Student: Which surface of the target, a DUF309 domain-containing protein from Bacteria, does this binder cover?
The target sequence is MADYDPRYLAGVRLFNEEAFFEAHEVWEGLWLETSGEAKRFYQGLIQAAVCLLHLSNRNYRGAARLYHSARQYMQAYGRHYLGLDIEEFWRKMEATCRPYLESKQPPAEEPAVYPQISLHPEPVSWPAPETFLPGEEES
The starting binder, a 70-residue minibinder, is MSEEEFLEFLARSGFLPGDVVGLSPEDQERVRRHMRRRFREEFPERSDEEFDRIYRDAMREAAEALARQQ

In silico complex, binder last:
Amino acid sequence: MADYDPRYLAGVRLFNEEAFFEAHEVWEGLWLETSGEAKRFYQGLIQAAVCLLHLSNRNYRGAARLYHSARQYMQAYGRHYLGLDIEEFWRKMEATCRPYLESKQPPAEEPAVYPQISLHPEPVSWPAPETFLPGEEES
Amino acid sequence: MSEEEFLEFLARSGFLPGDVVGLSPEDQERVRRHMRRRFREEFPERSDEEFDRIYRDAMREAAEALARQQ
């Protein structure tokens, strides 16, 4: 069992729920307060979430830009960091994104599958994500 | 704040104006509110009016550039 930052975990929950805007909000809050090694890793995750937000809005230029930038940020951390298998994550990201980003005529239907994040070792507990989100009138 | 500094600020989250103009109007407004809050937090010495002016100008330019390509 591992003890991860609660905001990291909240962002993972939101990402896995396909709440990509909210995932980026929580991770950006964490990123802002991070001054160490993890800061650029969180930046990569933020951009991955925003990539998928763009993809879901059929904004493929934005999605493609963020895809490559996010991957570059996270590759600097090797294969495993903060419980994430980065190679597996990017294999899943590639599977979701490539049909839309590398095609002159992307599919009309939405992606069938979005990436899911599993952390190893397993978290001790998972927080309620709404604890780390701004109020509705602020967001 | 210079335009270059502001664009770098936006780019860290992946919300460059050229990309944001491709989102729905609802999502564009969510991005604006979020970035305004982040600006206030990261640059507490700067005014909300400075953000509003620079962001509006950057988004207008991005929208005009998109329109020229169509």

Tutor: It covers a mostly helical face of the target. One part is greasy and aromatic, with F21, W31, V50 and L53, and it is edged by the acids E22, E25 and E28. Beyond it lie the polar residues H54, N57 and N59, then the basic R65. A loop near the target's far end adds P134, E137, E138 and S139. On the starting binder, loop residue F15 meets the greasy patch, D19 pairs with target R65, and helix 3 brings R30, H34, R37 and R38 towards the acids. Every structure and every change in binding here is a computational model's prediction; none has been observed in an experiment.

Student: The first trial is S13T, near the end of binder helix 1. Does it sacrifice binding strength?

Tutor: No, predicted strength is preserved, at about the same level, so the incumbent keeps S13. S13 hydrogen-bonds to target E28. T13 gives that up and rests against E28 and I46 instead. The extra methyl group probably offers about as much as the lost hydrogen bond did.

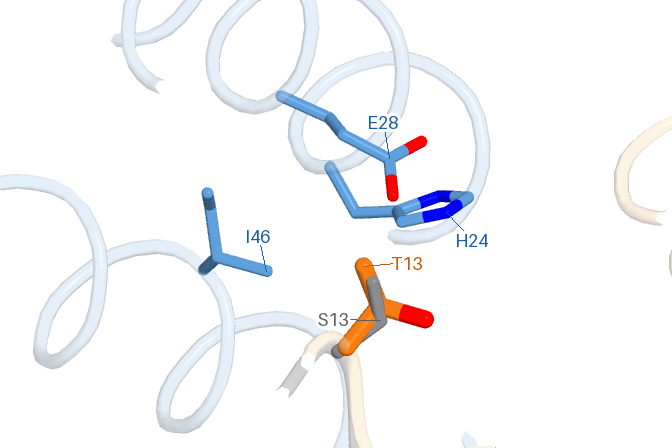
Close-up of S13T beside target residues H24, E28 and I46, with the old side chain in gray, the new one in orange and the target's residues in blue. Throughout, dashed lines are the polar contacts of just the one model drawn; the discussion ignores those that don't recur across predictions.

Student: Next is a pair, R12F+L23I, with one replacement in helix 1 and one in a loop. Does it raise, lower, or preserve binding to the target?

Tutor: It lowers it, by prediction, and neither replacement is kept. R12 lies against target W31, and F12 still does, adding Q43. L23 touches target H54 and N57, whereas I23 touches only N59. The lost contacts at position 23 may matter, but the pair was made together, so the blame can't be assigned.

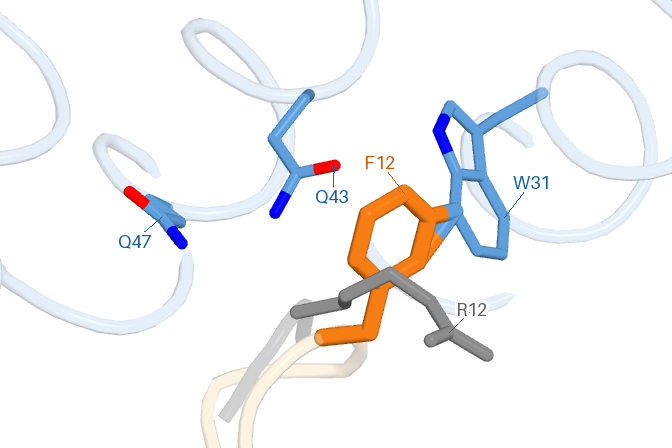
Close-up of R12F, with target residues W31, Q43 and Q47.

Student: Now F15Q, in the loop after helix 1. What's it likely to do to binding?

Tutor: Likely diminish it, according to the prediction, so F15 stays. F15 sits against target F21, H24, V50 and L53. Q15 keeps only a hydrogen bond to H24. A polar side chain is probably a poor substitute for an aromatic ring on such a greasy patch.

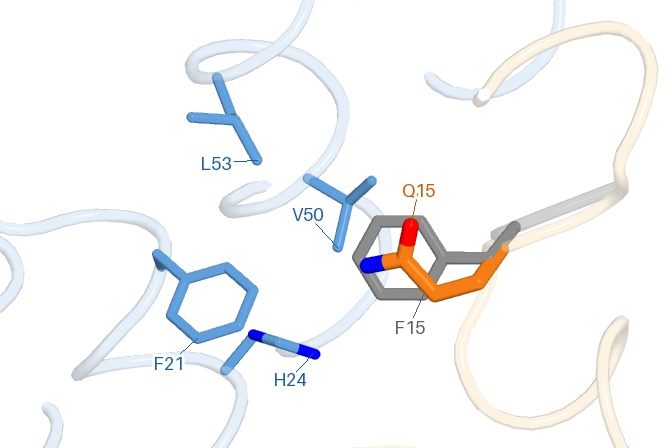
Close-up of F15Q, with target residues F21, H24, V50 and L53.

Student: One position earlier in that loop, G14R. Does it sacrifice binding strength?

Tutor: No, predicted strength improves, and R14 joins the incumbent. G14 has no side chain and makes only marginal contact with the target. R14 forms a salt bridge with E28, lies against W31 and I46, and hydrogen-bonds to Q43. There is a cost: R12 lets go of W31, S13 loses its hydrogen bond to E28, and F15 loses L53. The new contacts, including a positive charge meeting a negative one, presumably outweigh those losses.

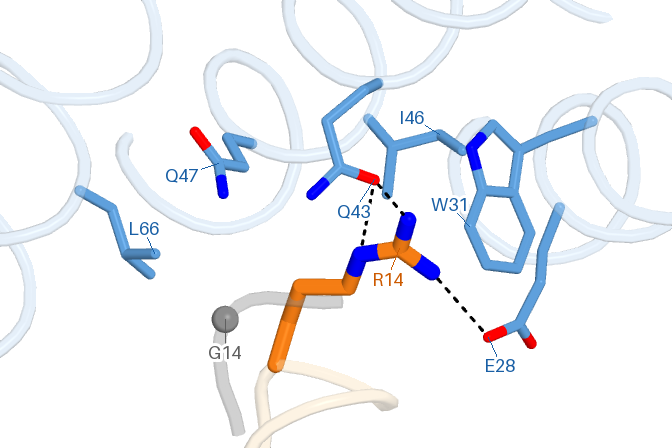
Close-up of G14R, with target residues E28, W31, Q43, I46, Q47 and L66.

Student: Then D52E, in binder helix 4. Does it raise, lower, or preserve binding to the target?

Tutor: It raises it, in the model's estimate, and E52 is carried forward. Neither D52 nor E52 has a steady contact with the target, so any effect is indirect. Elsewhere, binder R36 leaves the backbone of S139, forms a salt bridge with E137 and hydrogen-bonds to the backbone of E138, while R38 loses its salt bridge with E28. R36's new partners may help, but the contacts don't show how position 52 would bring that about.

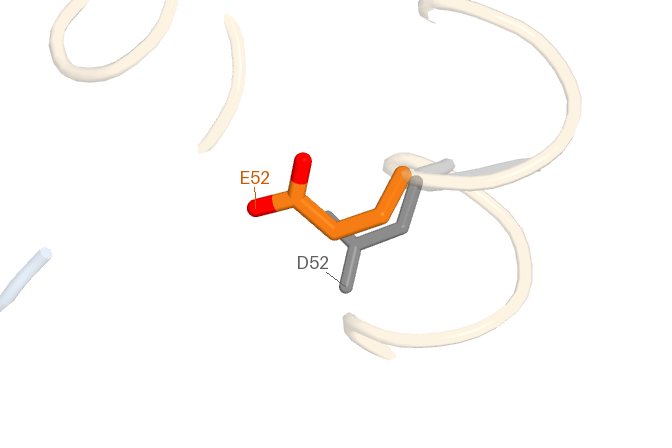
Close-up of D52E, where no target residue is close enough to be drawn.

Student: Another pair, L16E+G22S, in a loop and in helix 2. What's it likely to do to binding?

Tutor: Likely diminish it, as predicted, so L16 and G22 remain. On paper the pair gains contacts. L16 only grazes target R65, while E16 forms a salt bridge with it. G22 lies at the fringe of N57 and N59, while S22 settles against N59, and binder D19 also reaches H54. The contacts don't explain the loss, and the two replacements can't be separated.

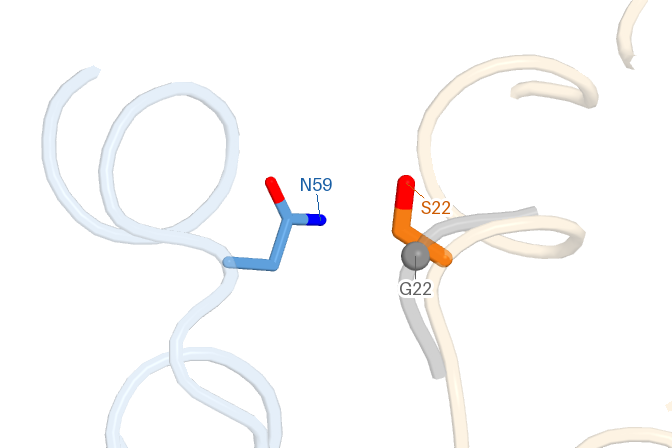
Close-up of G22S, with target residue N59.

Student: L23F+R33K changes the loop before helix 3 and a residue within that helix. Does it sacrifice binding strength?

Tutor: Yes, predicted strength is sacrificed, and the incumbent is unchanged. F23 keeps L23's contacts with target H54 and N57 and adds L53. K33 stays against E137, as R33 does, and keeps the positive charge. Binder F15 and D19 even pick up L53 and H54. Nothing in these contacts accounts for the drop, nor do they say which replacement causes it.

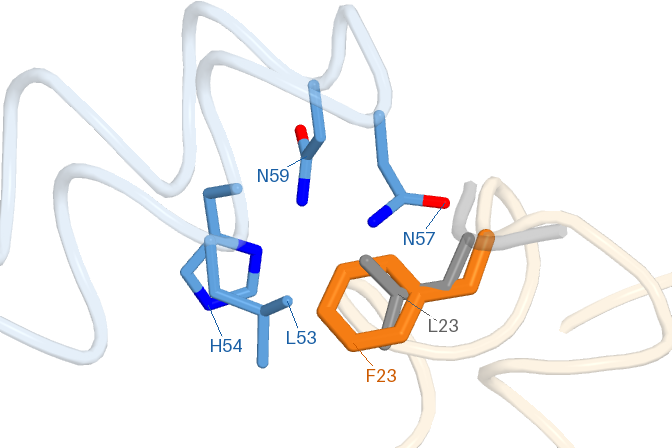
Close-up of L23F, with target residues L53, H54, N57 and N59.

Student: Back to position 14 with R14N. Does it raise, lower, or preserve binding to the target?

Tutor: It raises it, again by prediction, and N14 replaces R14 in the incumbent. R14 has its salt bridge with target E28 and its contacts with W31 and I46. N14 swaps all of that for one hydrogen bond to Q47. Meanwhile binder R38 recovers its salt bridge with E28. A plausible reading is that a small, neutral, polar side chain is enough here once R38 serves E28.

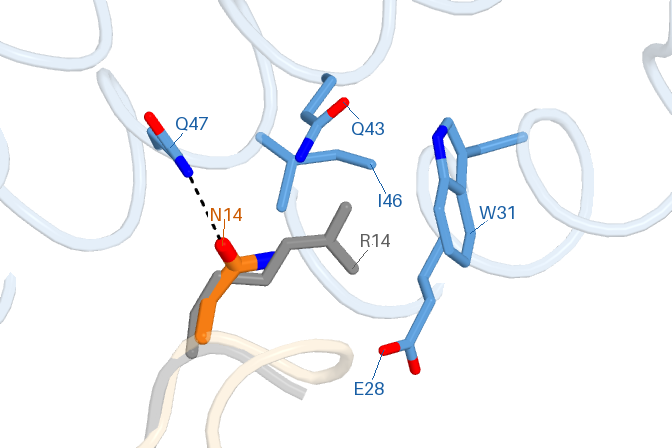
Close-up of R14N, with target residues E28, W31, Q43, I46 and Q47.

Student: L23N puts a polar residue in the loop before helix 3. What's it likely to do to binding?

Tutor: Likely nothing: the prediction is about level, and the incumbent keeps L23. L23 rests against target H54 and N57. N23 stays against N57 and hydrogen-bonds to H54 and N59, and binder N14 gains a hydrogen bond to Q43. Polar contacts probably replace the greasy ones at roughly equal value.

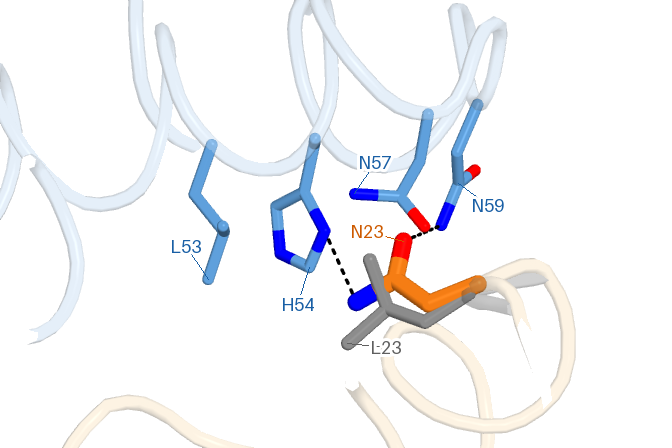
Close-up of L23N, with target residues L53, H54, N57 and N59.

Student: N14R+V31T restores arginine at 14 and changes a helix 3 residue. Does it sacrifice binding strength?

Tutor: Yes, and the predicted sacrifice is large; both replacements are dropped. R14 regains its salt bridge with target E28, its contacts with W31 and I46, and a hydrogen bond to Q43. In exchange, N14's bond to Q47 goes, R38 loses E28 and D19 loses G62. Position 31 sits at the edge of F21 either way. Arginine already ranks below asparagine at 14, but how much V31T adds to the damage is unknown.

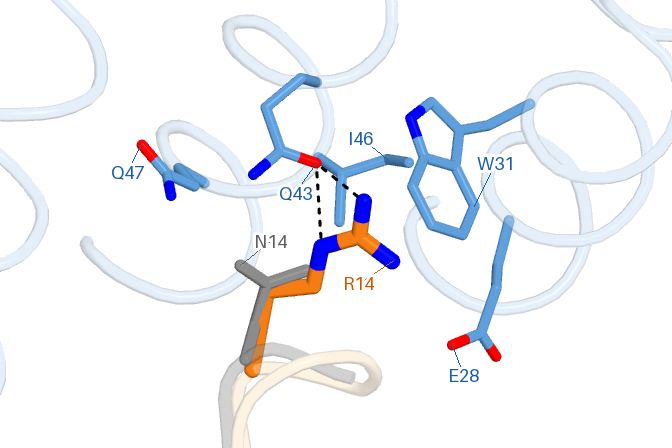
Close-up of N14R, with target residues E28, W31, Q43, I46 and Q47.

Student: R36Q, in helix 3, removes a positive charge. Does it raise, lower, or preserve binding to the target?

Tutor: It lowers it, the model predicts, so R36 stays. R36 forms a salt bridge with target E137 and hydrogen-bonds to the backbone of E138. Q36 has no steady contact, and neighbouring R33 loses S139. Neutral glutamine can't form a salt bridge with E137, which probably explains much of the loss.

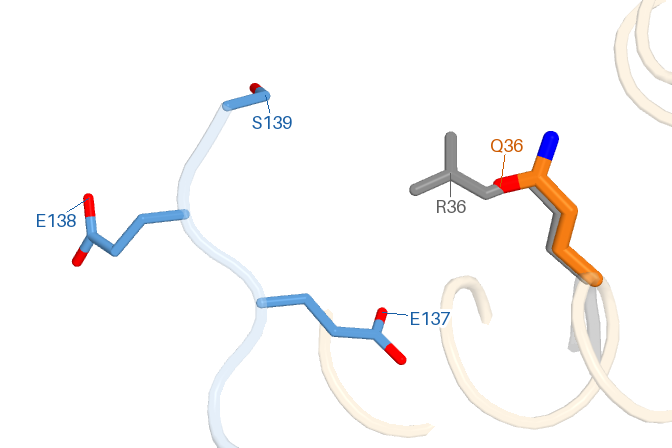
Close-up of R36Q, with target residues E137, E138 and S139.

Student: F15E+D19F changes the loop and helix 2 together. What's it likely to do to binding?

Tutor: Likely diminish it, and by a wide margin in the prediction; F15 and D19 are kept. F15 covers target F21, H24 and V50. D19 forms a salt bridge with R65, touches G62 and uses its backbone to hydrogen-bond to N59. For the double replacement, the modelled placement is too uncertain for new contacts to be read. A charge facing the greasy patch and the loss of D19's charge beside R65 could both hurt, but their shares are unknown.

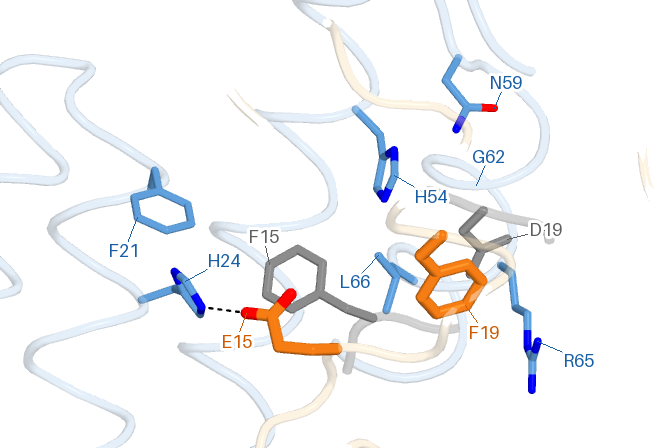
Close-up of D19F and F15E, with target residues F21, H24, H54, N59, G62, R65 and L66.

Student: R33S+L66D pairs a helix 3 replacement with one in helix 4. Does it sacrifice binding strength?

Tutor: Yes, some predicted strength is sacrificed, and the incumbent stands. R33 lies against target E137 and S139, while S33 keeps only a hydrogen bond to E137. L66 just reaches target R61, and D66 has no steady contact. Losing a positive charge near the acidic loop may contribute, but the pair doesn't isolate it.

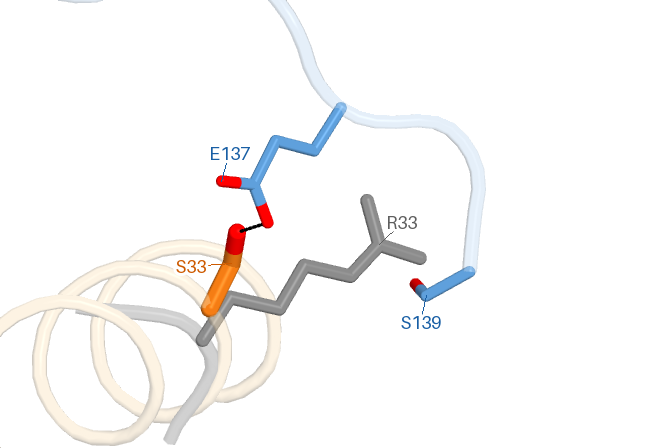
Close-up of R33S, with target residues E137 and S139.

Student: L23N+R36S brings N23 back alongside a new residue at 36. Does it raise, lower, or preserve binding to the target?

Tutor: It lowers it, by prediction, so neither replacement is adopted. N23 makes the same contacts with target H54, N57 and N59 as before, and N14 again reaches Q43. S36, however, loses R36's links to E137 and E138, and R33 loses S139. Since L23N alone is about neutral, the loss probably comes from R36S, in line with R36Q.

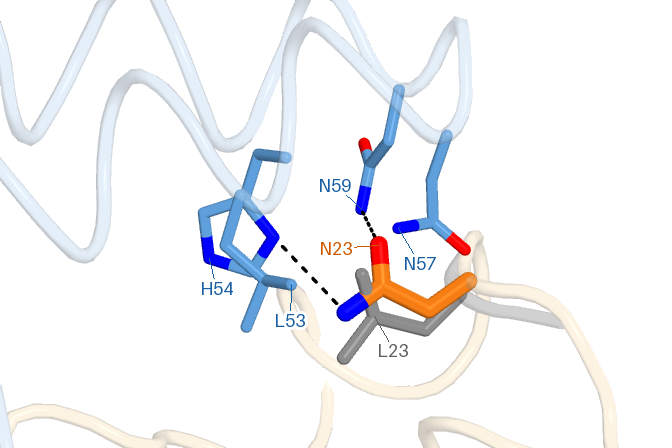
Close-up of L23N, with target residues L53, H54, N57 and N59.

Student: R33E reverses the charge at 33. What's it likely to do to binding?

Tutor: Likely diminish it, with a large predicted drop, so R33 remains. R33 touches target E137 and S139; E33 moves against E138. Binder R36 also loses both its salt bridge with E137 and its hydrogen bond to E138's backbone. Placing a negative charge beside target acids is probably repulsive.

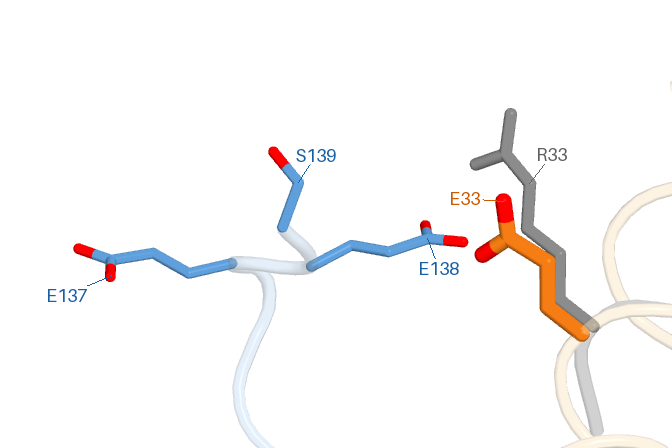
Close-up of R33E, with target residues E137, E138 and S139.

Student: N14D makes a small change in size but adds a negative charge. Does it sacrifice binding strength?

Tutor: Yes, predicted strength is sacrificed, and N14 stays. D14 keeps the hydrogen bond to target Q47 and also touches Q47 and L66, yet binder H34 loses its hydrogen bond to H24. The added negative charge may be unwelcome with target E28 in the neighbourhood.

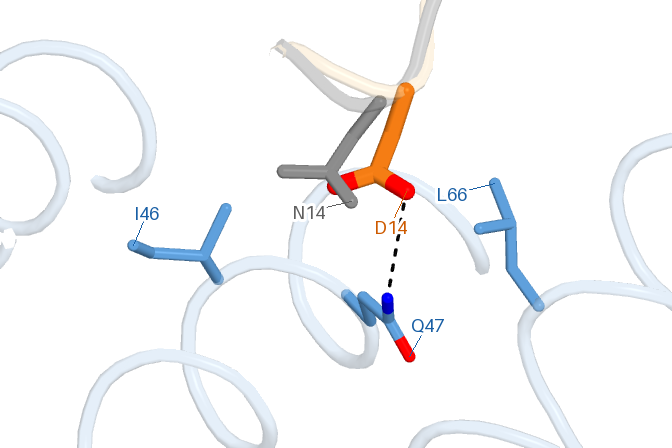
Close-up of N14D, with target residues I46, Q47 and L66.

Student: S13A+L23N combines a helix 1 replacement with N23. Does it raise, lower, or preserve binding to the target?

Tutor: It raises it, in the prediction, and both A13 and N23 enter the incumbent. S13 and A13 alike make only slight contact with target E28. N23 again bonds to H54 and N59 and touches N57, N14 gains Q43, and R38 lies more closely against E28. L23N alone is about neutral, so S13A, or its combination with N23, may supply the gain. S13A isn't tested alone, and its own contacts don't explain the result.

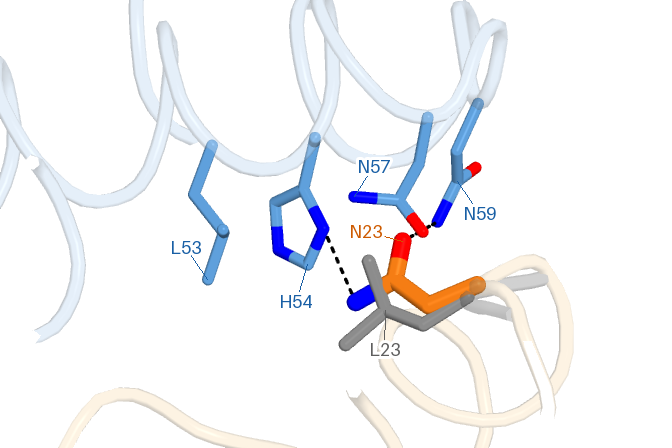
Close-up of L23N, with target residues L53, H54, N57 and N59.

Student: S24T adds a methyl group just before helix 3. What's it likely to do to binding?

Tutor: Likely nothing; the predicted level is about the same, and S24 stays. Both residues hydrogen-bond to target N57 through backbone and side chain. T24 also rests against N57, and H34 gains a hydrogen bond to E25. The extra contacts seem to add little to a site already satisfied.

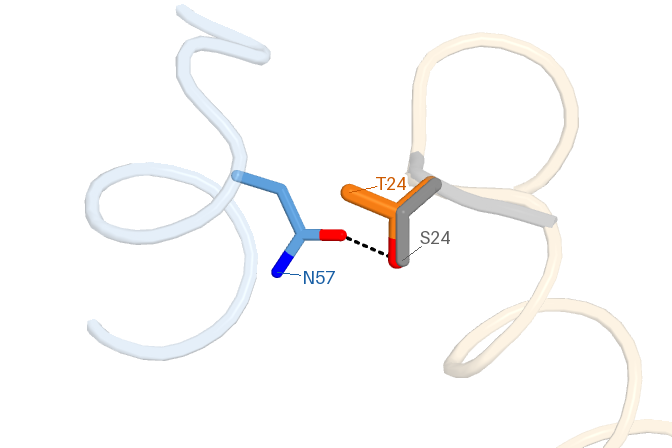
Close-up of S24T, with target residue N57.

Student: Which design is the overall best, then?

Tutor: It is the incumbent formed by S13A+L23N, which also carries N14 and E52. Its predicted binding is far stronger than the starting design's.
The final binder sequence is MSEEEFLEFLARANFLPGDVVGNSPEDQERVRRHMRRRFREEFPERSDEEFERIYRDAMREAAEALARQQ

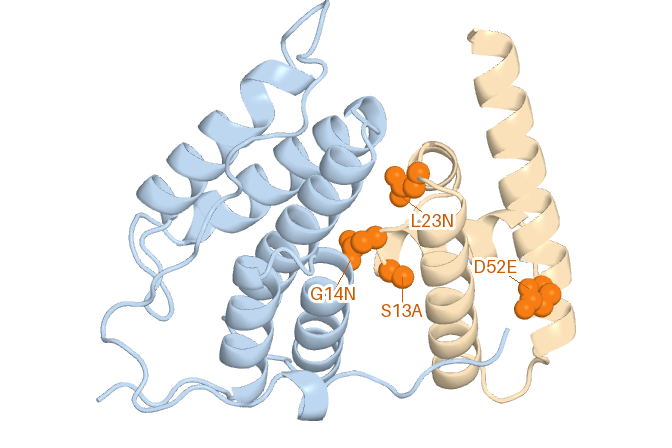
The whole final complex, with the target in pale blue, the binder in pale orange and the side chains that differ from the start as orange spheres.

Student: What does this target want from a binder?

Tutor: The predictions favor an aromatic side chain at position 15, against target F21, H24, V50 and L53. Glutamine there costs strength, and glutamate does badly in a pair with D19F. Position 14 favors a small, neutral, polar residue: asparagine ranks above arginine and aspartate, and arginine above glycine.

Next to target H54, N57 and N59, position 23 accepts leucine or asparagine about equally. Isoleucine and phenylalanine appear only in losing pairs, so the case against them is weaker. S24 and D27 also bond to N57, and threonine serves as well as serine at 24. D19 offers a negative charge to R65, though it is tested only alongside F15E.

Helix 3 should stay positive where it faces acids. R36 pairs with E137, and both neutral replacements lose strength, one of them in a pair. R33 lies beside the same loop, where glutamate is strongly disfavored; lysine and serine lose only in pairs, so their own effects are uncertain. R30 and R38 pair with E22 and E28, and H34 bonds to H24 and E28, but those three positions are never varied, so their importance rests on contacts alone.

What to avoid, then, is negative charge near E28, E137 and E138, and polar groups in place of F15. Extra contacts also deserve caution: L16E+G22S gains several and is still predicted to bind less well.